Student: The target is thiamine monophosphate synthase from Sphingomonadales: MRTRHPVPTLWLMTDERLGDGLWDAVARLPRGAGIVFRHYATPLPERRALFAQLARIARRRGLVLLRAGSVRLARREDGVHNRRASGLSTRSAHDRREAVIAWRSGATAIFVSPVFATRSHPGATALGLLRAAAIGRGLGVPLIALGGMDARRFKRVRALGFHGWAAIDAWTSSPRLRASA

The starting design is a 68-residue minibinder: MTLKEFKKEARKIARKMVKKYKEAGVKNPKEKADKKYDEIVKMVESGKMEPEDGLDKLDSHFDDLYME

Computed backbone of the complex, before any changes:
């Protein structure tokens, strides 16, 4: 058996923007959380070394580690983001059409975005709660909310059937929001 | 893959980005998509980025905007 990971409810999305903050973000993840490793601009030898380091931590800490993109980074991988895999296969979707395509492609979880407005594009239309929930309704695949998310906002989308949530900046700015204060 | 093949695939992704930007109400969608396309093509042409990584980066670009 390649993998039998349950779909995490909590996801860290990583890329080069985190810099050394990557390690702080990973350290804050609870057991069973997921990481999507998205370092496309990092040269391949360095990218593989970084992935291997994360993989060692993930094994020790009980985290799920996914590769984003088409280039394999390790002999054994827990799964992939936006690609087909034998293990976990996550896909992004911004509307119902994309969610159906992801489902037909064998996605084991769908990241629905953007649920809330983000700081980088405050004028862009967020989906909102009802439209975001409708995107994956009835597909029978766990939905992960992405875009303007934090632990507090997750309570609102959980009531609408979301399995979990994902972020990059919520992990670096306010650790108390991830735990009940 | 060849540079010619890469550019052909990259342009297809860039056109999809324009559609997604328009649907999201992003200002100047074609200009934004073209700017990202040019940035990635320059990196691939100079050897700083592998063609496959460039396609992956372009394909994920819309999601990148919402992770900030």
């Amino acid at each position: 058996m390649r993998t039998r990971h349950p779909v995490p409810t909590l996801w860290l999305m990583t890329d080069e923007r985190l810099g050394d903050g990557l390690w702080d973000a990973v350290a804050r993840l609870p057991r069973g959380a997921g990481i999507v490793f998205r370092h496309y601009a990092t040269p391949l030898p360095e990218r593989r070394a970084l992935f291997a380091q994360l993989a060692r931590i993930a094994r020790r800490r009980g985290l799920v580690l996914l590769r984003a993109g088409s280039v394999r980074l390790a002999r054994r991988e827990d799964g992939v983001h936006n690609r087909r895999a034998s293990g976990l296969s996550t896909r992004s979707a911004h509307d119902r059409r994309e969610a159906v395509i992801a489902w037909r492609s064998g996605a084991t979880a769908i990241f629905v975005s953007p649920v809330f407005a983000t700081r980088s594009h405050p004028g862009a239309t967020a989906l909102g709660l009802l439209r975001a929930a409708a995107i994956g309704r009835g597909l029978g695949v766990p939905l992960i909310a992405l875009g303007g998310m934090d632990a507090r906002r997750f309570k609102r989308v959980r009531a609408l059937g979301f399995h979990g949530w994902a972020a990059i900046d919520a992990w670096t700015s306010s650790p108390r929001l991830r735990a009940s204060a | 893959m060849t540079l010619k093949e890469f550019k052909k695939e990259a342009r297809k992704i860039a056109r999809k980005m324009v559609k997604k930007y328009k649907e999201a109400g992003v200002k100047n969608p074609k200009e934004k998509a073209d700017k990202k396309y040019d940035e990635i093509v320059k990196m691939v042409e100079s050897g700083k980025m592998e063609p496959e990584d460039g396609l992956d980066k372009l394909d994920s670009h819309f999601d990148d905007l919402y992770m900030e």

What does the site look like?

Tutor: It is mostly loops, offering basic R17, R38, R47 and R83, the rings of Y40, H94 and H121, and nonpolar P114, L146 and I168. The binder meets it mainly through helix 3. Structures and binding outcomes alike are computer predictions, reflecting a model's view of the interface rather than measurements. The best design so far is the template for the next.

Student: Would D63M+D64L count as affinity maturation?

Tutor: No, it erodes predicted affinity. On binder helix 3, D63 hydrogen-bonds to target S92 and H94, whereas M63 rests against H94, S113 and L146. Binder L64 still touches target R38 but loses the salt bridge. That loss may matter, though the replacements aren't separated here.

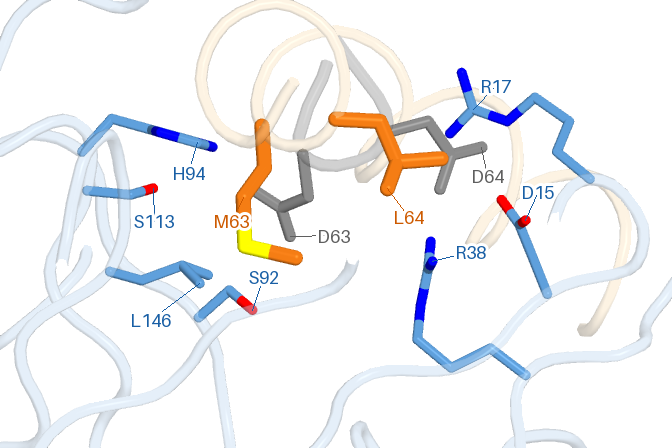
D63M+D64L near target R38, S92, H94 and L146, with old side chains gray, new ones orange and target residues blue. In every panel, a dashed line is a polar contact in that particular model; the text follows the consensus of the predictions, so the two can differ.

Student: What happens to affinity when L65Y is introduced?

Tutor: Predicted affinity rises, and this becomes the template. On helix 3, L65 simply lies against target H121. Tyrosine keeps that contact and adds hydrogen bonds to H121, one through the backbone, which probably suits this polar ring. Binder Y66 also gains contact with target A124.

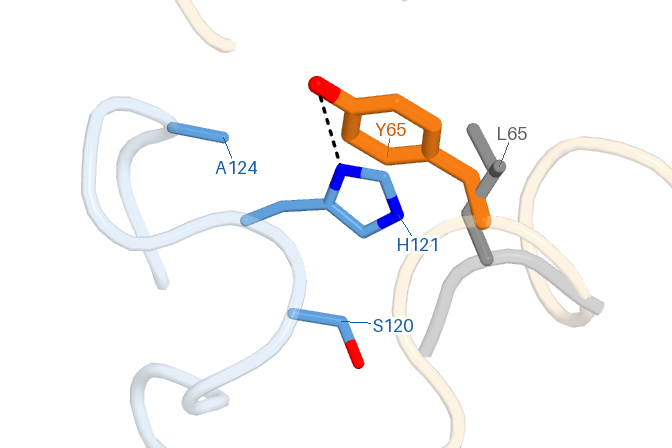
L65Y beside target S120, H121 and A124.

Student: I need a binder at least as good as the template. Does V26M+D53Y clear that bar?

Tutor: No, it is predicted to fall far short. In a binder loop, M26 sits more fully against target A124 than valine does. On helix 3, Y53 exchanges the salt bridge to target R47 for contact with L44 and V71. The added packing may be poor compensation for the charge pair.

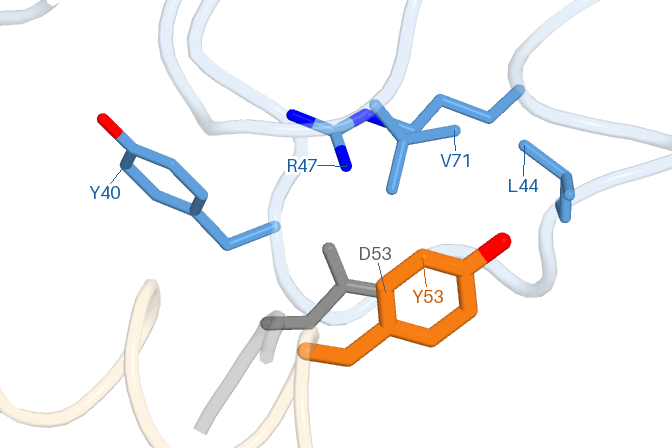
D53Y among target Y40, L44, R47 and V71.

Student: What does K20N+D59R do to affinity?

Tutor: It raises predicted affinity, and both replacements join the template. On helix 1, K20 has a salt bridge to target E98 and a hydrogen bond to H94. N20 hydrogen-bonds to both and leans on H94, while binder K16 takes over the bridge. On helix 3, D59 has no steady contact, and R59 only grazes target H94. The binder also shifts, its D56 leaving target G69 and S70, so neither replacement gets sole credit.

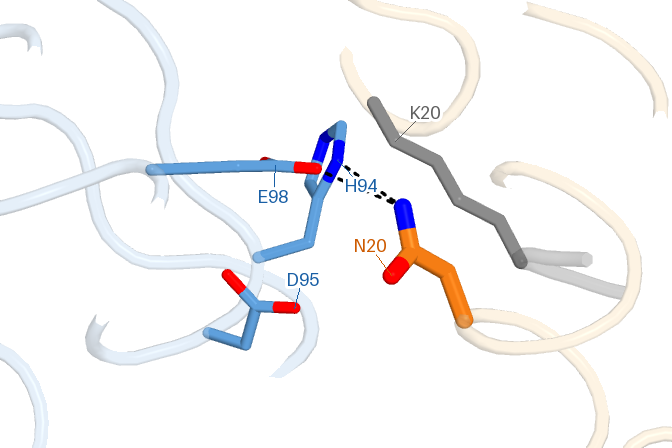
K20N beside target H94, D95 and E98.

Student: Explain what D64Q+Y65H does to binding.

Tutor: It impairs predicted binding. Binder Q64 avoids the like charge of target D15 but gives up the R38 salt bridge, only brushing D15, R17 and I168. Binder Y65 has no steady target contact in this template, nor does H65, so the lost bridge is the more visible suspect.

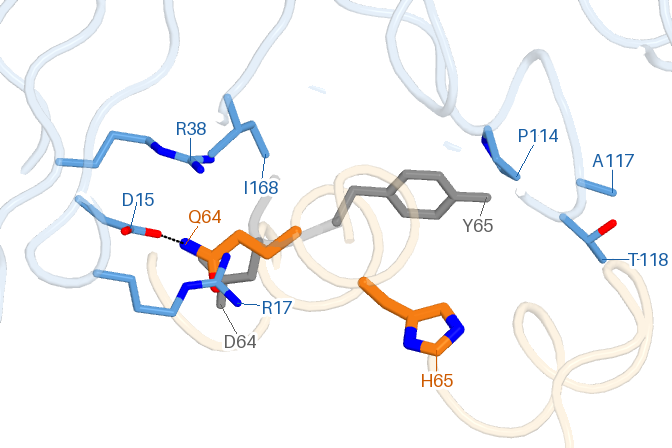
D64Q+Y65H with target D15, R17, R38, P114 and I168.

Student: Does V26I+F62V impair binding or help it?

Tutor: Modelled binding is severely impaired. On helix 3, F62 lies against target H94 and P114, while the smaller valine hardly reaches H94. Binder position 26 goes from grazing target A124 to resting on H121. The binder moves, and its A24 loses a backbone hydrogen bond to target T125.

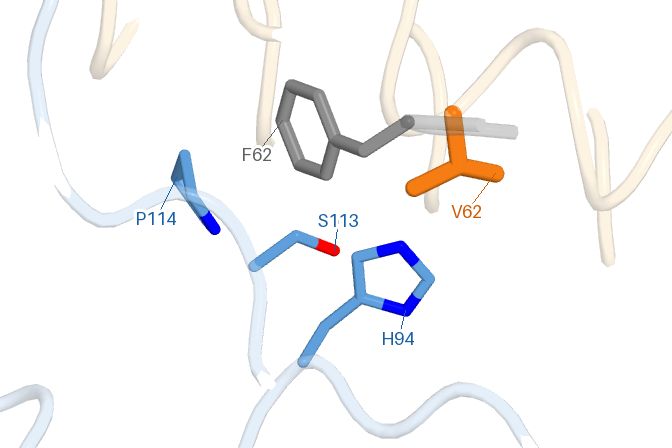
F62V beside target H94, S113 and P114.

Student: Would D64N+Y65A mature affinity?

Tutor: No, computed affinity erodes. Binder N64 hydrogen-bonds to target R38, but a neutral amide cannot keep the salt bridge, which may explain the decline. Neither tyrosine nor alanine at binder position 65 has a stable partner on the target.

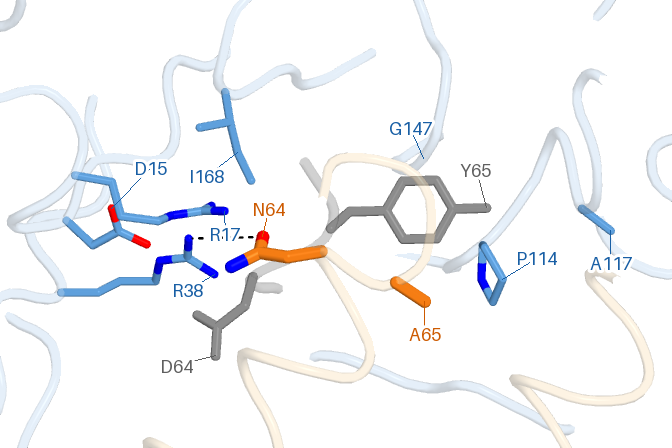
D64N+Y65A with target D15, R17, R38, P114 and A117.

Student: What happens to affinity with M43F+D53M?

Tutor: Predicted affinity falls sharply. On helix 2, M43 rests on target A41, which F43 scarcely reaches. Binder M53 lies against target Y40 and G69, but loses the aspartate's salt bridge to R47 and hydrogen bonds to S70. This patch seems to prefer a carboxylate, though either replacement could contribute.

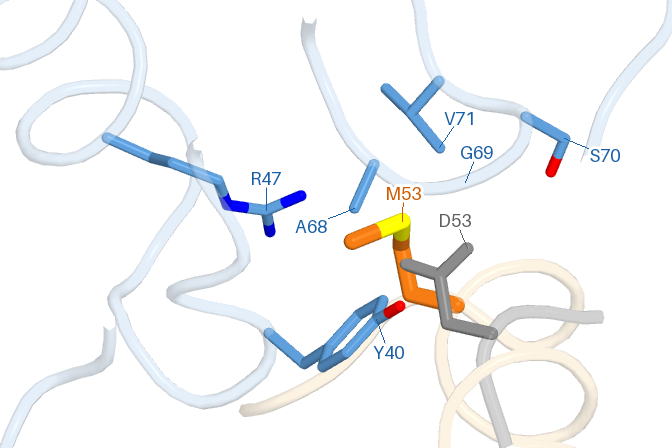
D53M among target Y40, R47, G69 and S70.

Student: Is Y65A alone at least as good as the template?

Tutor: No, it falls far short in the prediction. Direct contacts don't explain this, since neither residue steadily touches the target. The binder shifts and its A24 loses the hydrogen bond to target T125, so tyrosine may help seat it indirectly.

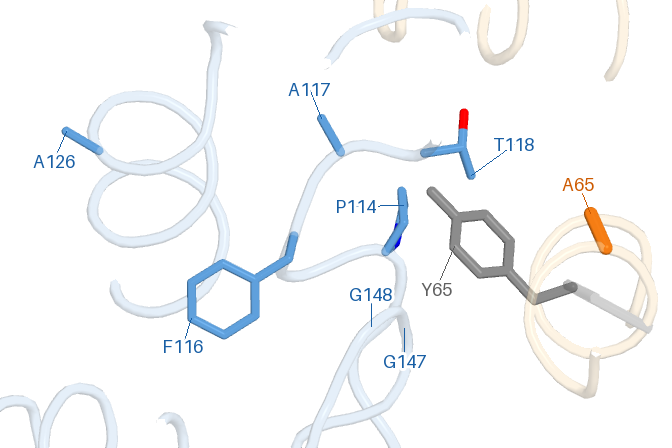
Y65A near target P114, F116, A117 and T118.

Student: What does F62V by itself do to affinity?

Tutor: It reduces expected affinity. Valine keeps contact with target H94 but loses P114, and the binder again shifts, losing the bond from its A24 to target T125. The larger ring probably spans a gap that valine cannot. The drop is milder than with V26I+F62V, suggesting that V26I adds harm in that pair.

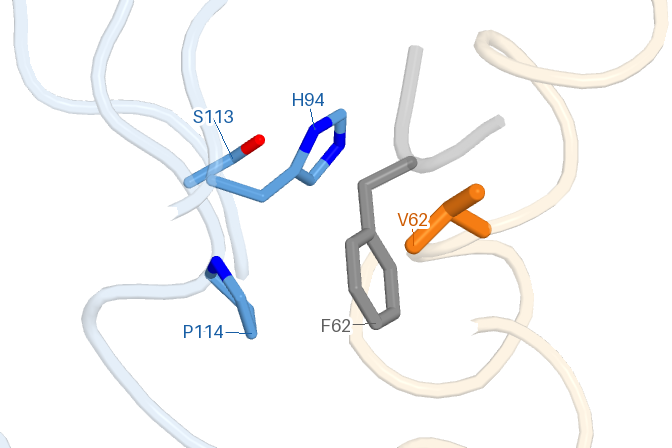
F62V with target H94, S113 and P114.

Student: Explain what D64Q alone does to binding.

Tutor: It impairs modelled binding. Glutamine hydrogen-bonds to target D15 and lies against R17, but the R38 salt bridge is gone. With the replacement isolated, that bridge appears worth more than relief from the nearby negative charge.

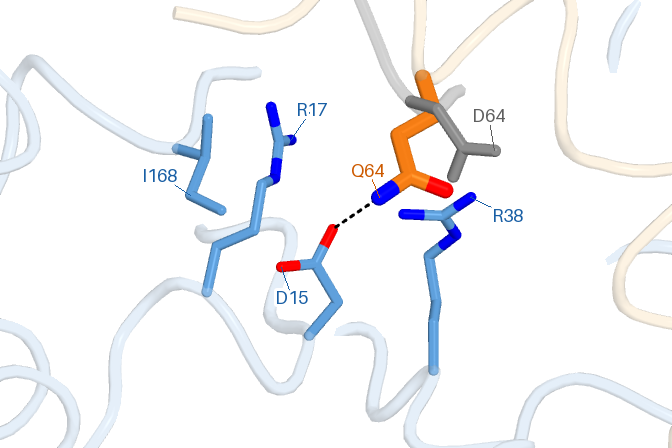
D64Q among target D15, R17, R38 and I168.

Student: Does Y65A+Y66W impair binding or improve it?

Tutor: Predicted binding is impaired. On helix 3, Y66 only skims target D169, whereas W66 settles on T118. Binder A65 grazes target S120. The loss is smaller than with Y65A alone, so tryptophan may compensate partly, although D64N also softens that loss.

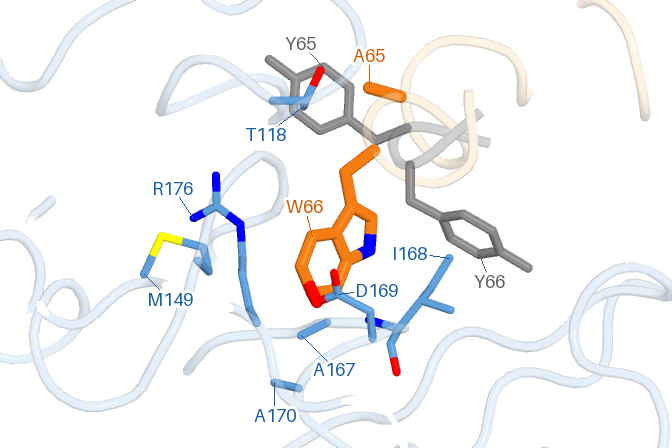
Y65A+Y66W near target T118, I168 and D169.

Student: Would M49V+D63V be an affinity-maturing change?

Tutor: Yes, it is predicted to mature affinity, and both enter the template. In a binder loop, V49 keeps methionine's contacts with target Y40 and A41. Binder V63 gives up a salt bridge to target R38 and hydrogen bonds to H81 and S92, but still nestles against M13 and R38 and adds L146. Burying valine there plausibly costs less than burying a charge, though no design isolates it.

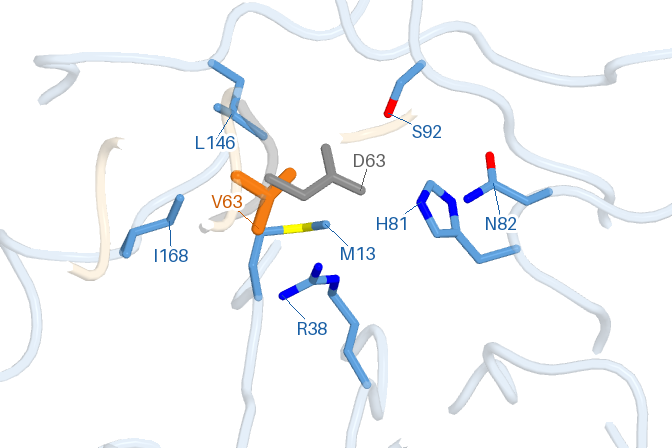
D63V among target M13, R38, H81, S92 and L146.

Student: What happens to affinity when D56Q+E68Q is introduced?

Tutor: Computed affinity falls steeply. On helix 3, Q56 stays against target Y40 and N82 and hydrogen-bonds to N82, but loses the R83 salt bridge, a likely cost. The binder's terminal residue 68 moves from brushing target R17 and H121 to resting on D169. The binder also shifts, and its A24 loses contacts with target P114 and A126.

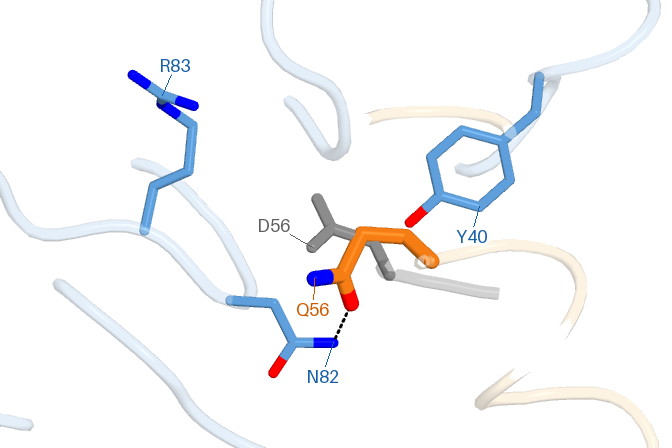
D56Q beside target Y40, N82 and R83.

Student: Does F62Y+D64L at least match the template?

Tutor: No, predicted binding falls far short. Binder Y62 keeps target H94 but loses S113 and P114, perhaps because its hydroxyl fits poorly. Binder D64 bridges both target R17 and R38 in this template, while L64 merely grazes R17. The binder shifts, again losing helix 1 contacts.

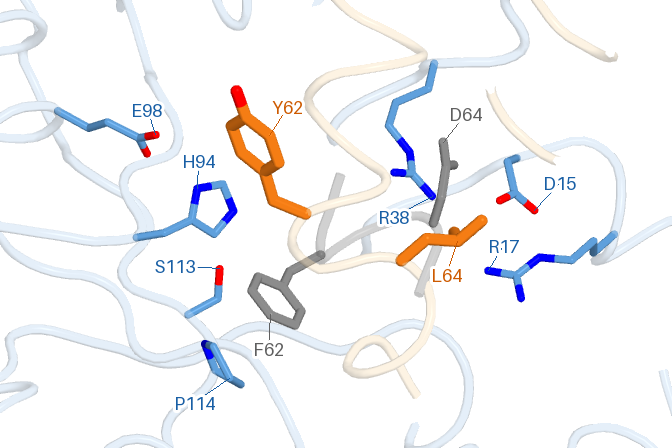
F62Y+D64L with target R17, R38, H94, S113 and P114.

Student: Which design is best overall?

Tutor: It is K20N+M49V+D59R+D63V+L65Y, predicted to bind far better than the start, with a confidently modelled interface: MTLKEFKKEARKIARKMVKNYKEAGVKNPKEKADKKYDEIVKMVESGKVEPEDGLDKLRSHFVDYYME

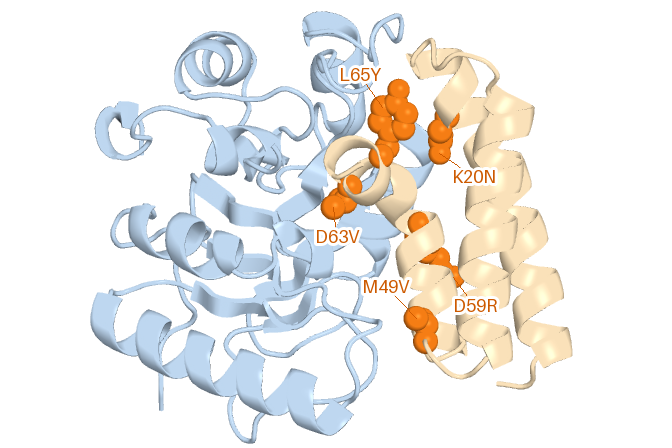
The final complex, with the target pale blue, the binder pale orange and side chains that differ from the start as orange spheres.

Student: What does this target want from a binder?

Tutor: The predictions favor acidic side chains on helix 3 facing the target's arginines: binder D53 and D56 by target R83, and binder D64 between target R17 and R38. The evidence is clearest for D64, since the other two change only in pairs.

They also favor phenylalanine at binder position 62 against target H94 and P114, and tyrosine at 65 near target H121. Valine at binder position 63 appears to suit target M13 and L146, alongside valine at 49 on target Y40 and A41. On helix 1, K16 and N20 supply polar partners for target H94, D95 and E98, while the backbone of binder A24 pairs with target T125 and A126.

They disfavor neutralizing those three aspartates or shrinking the rings at 62 and 65. Shifts that cost binder A24 its backbone bonds also accompany weaker predicted binding.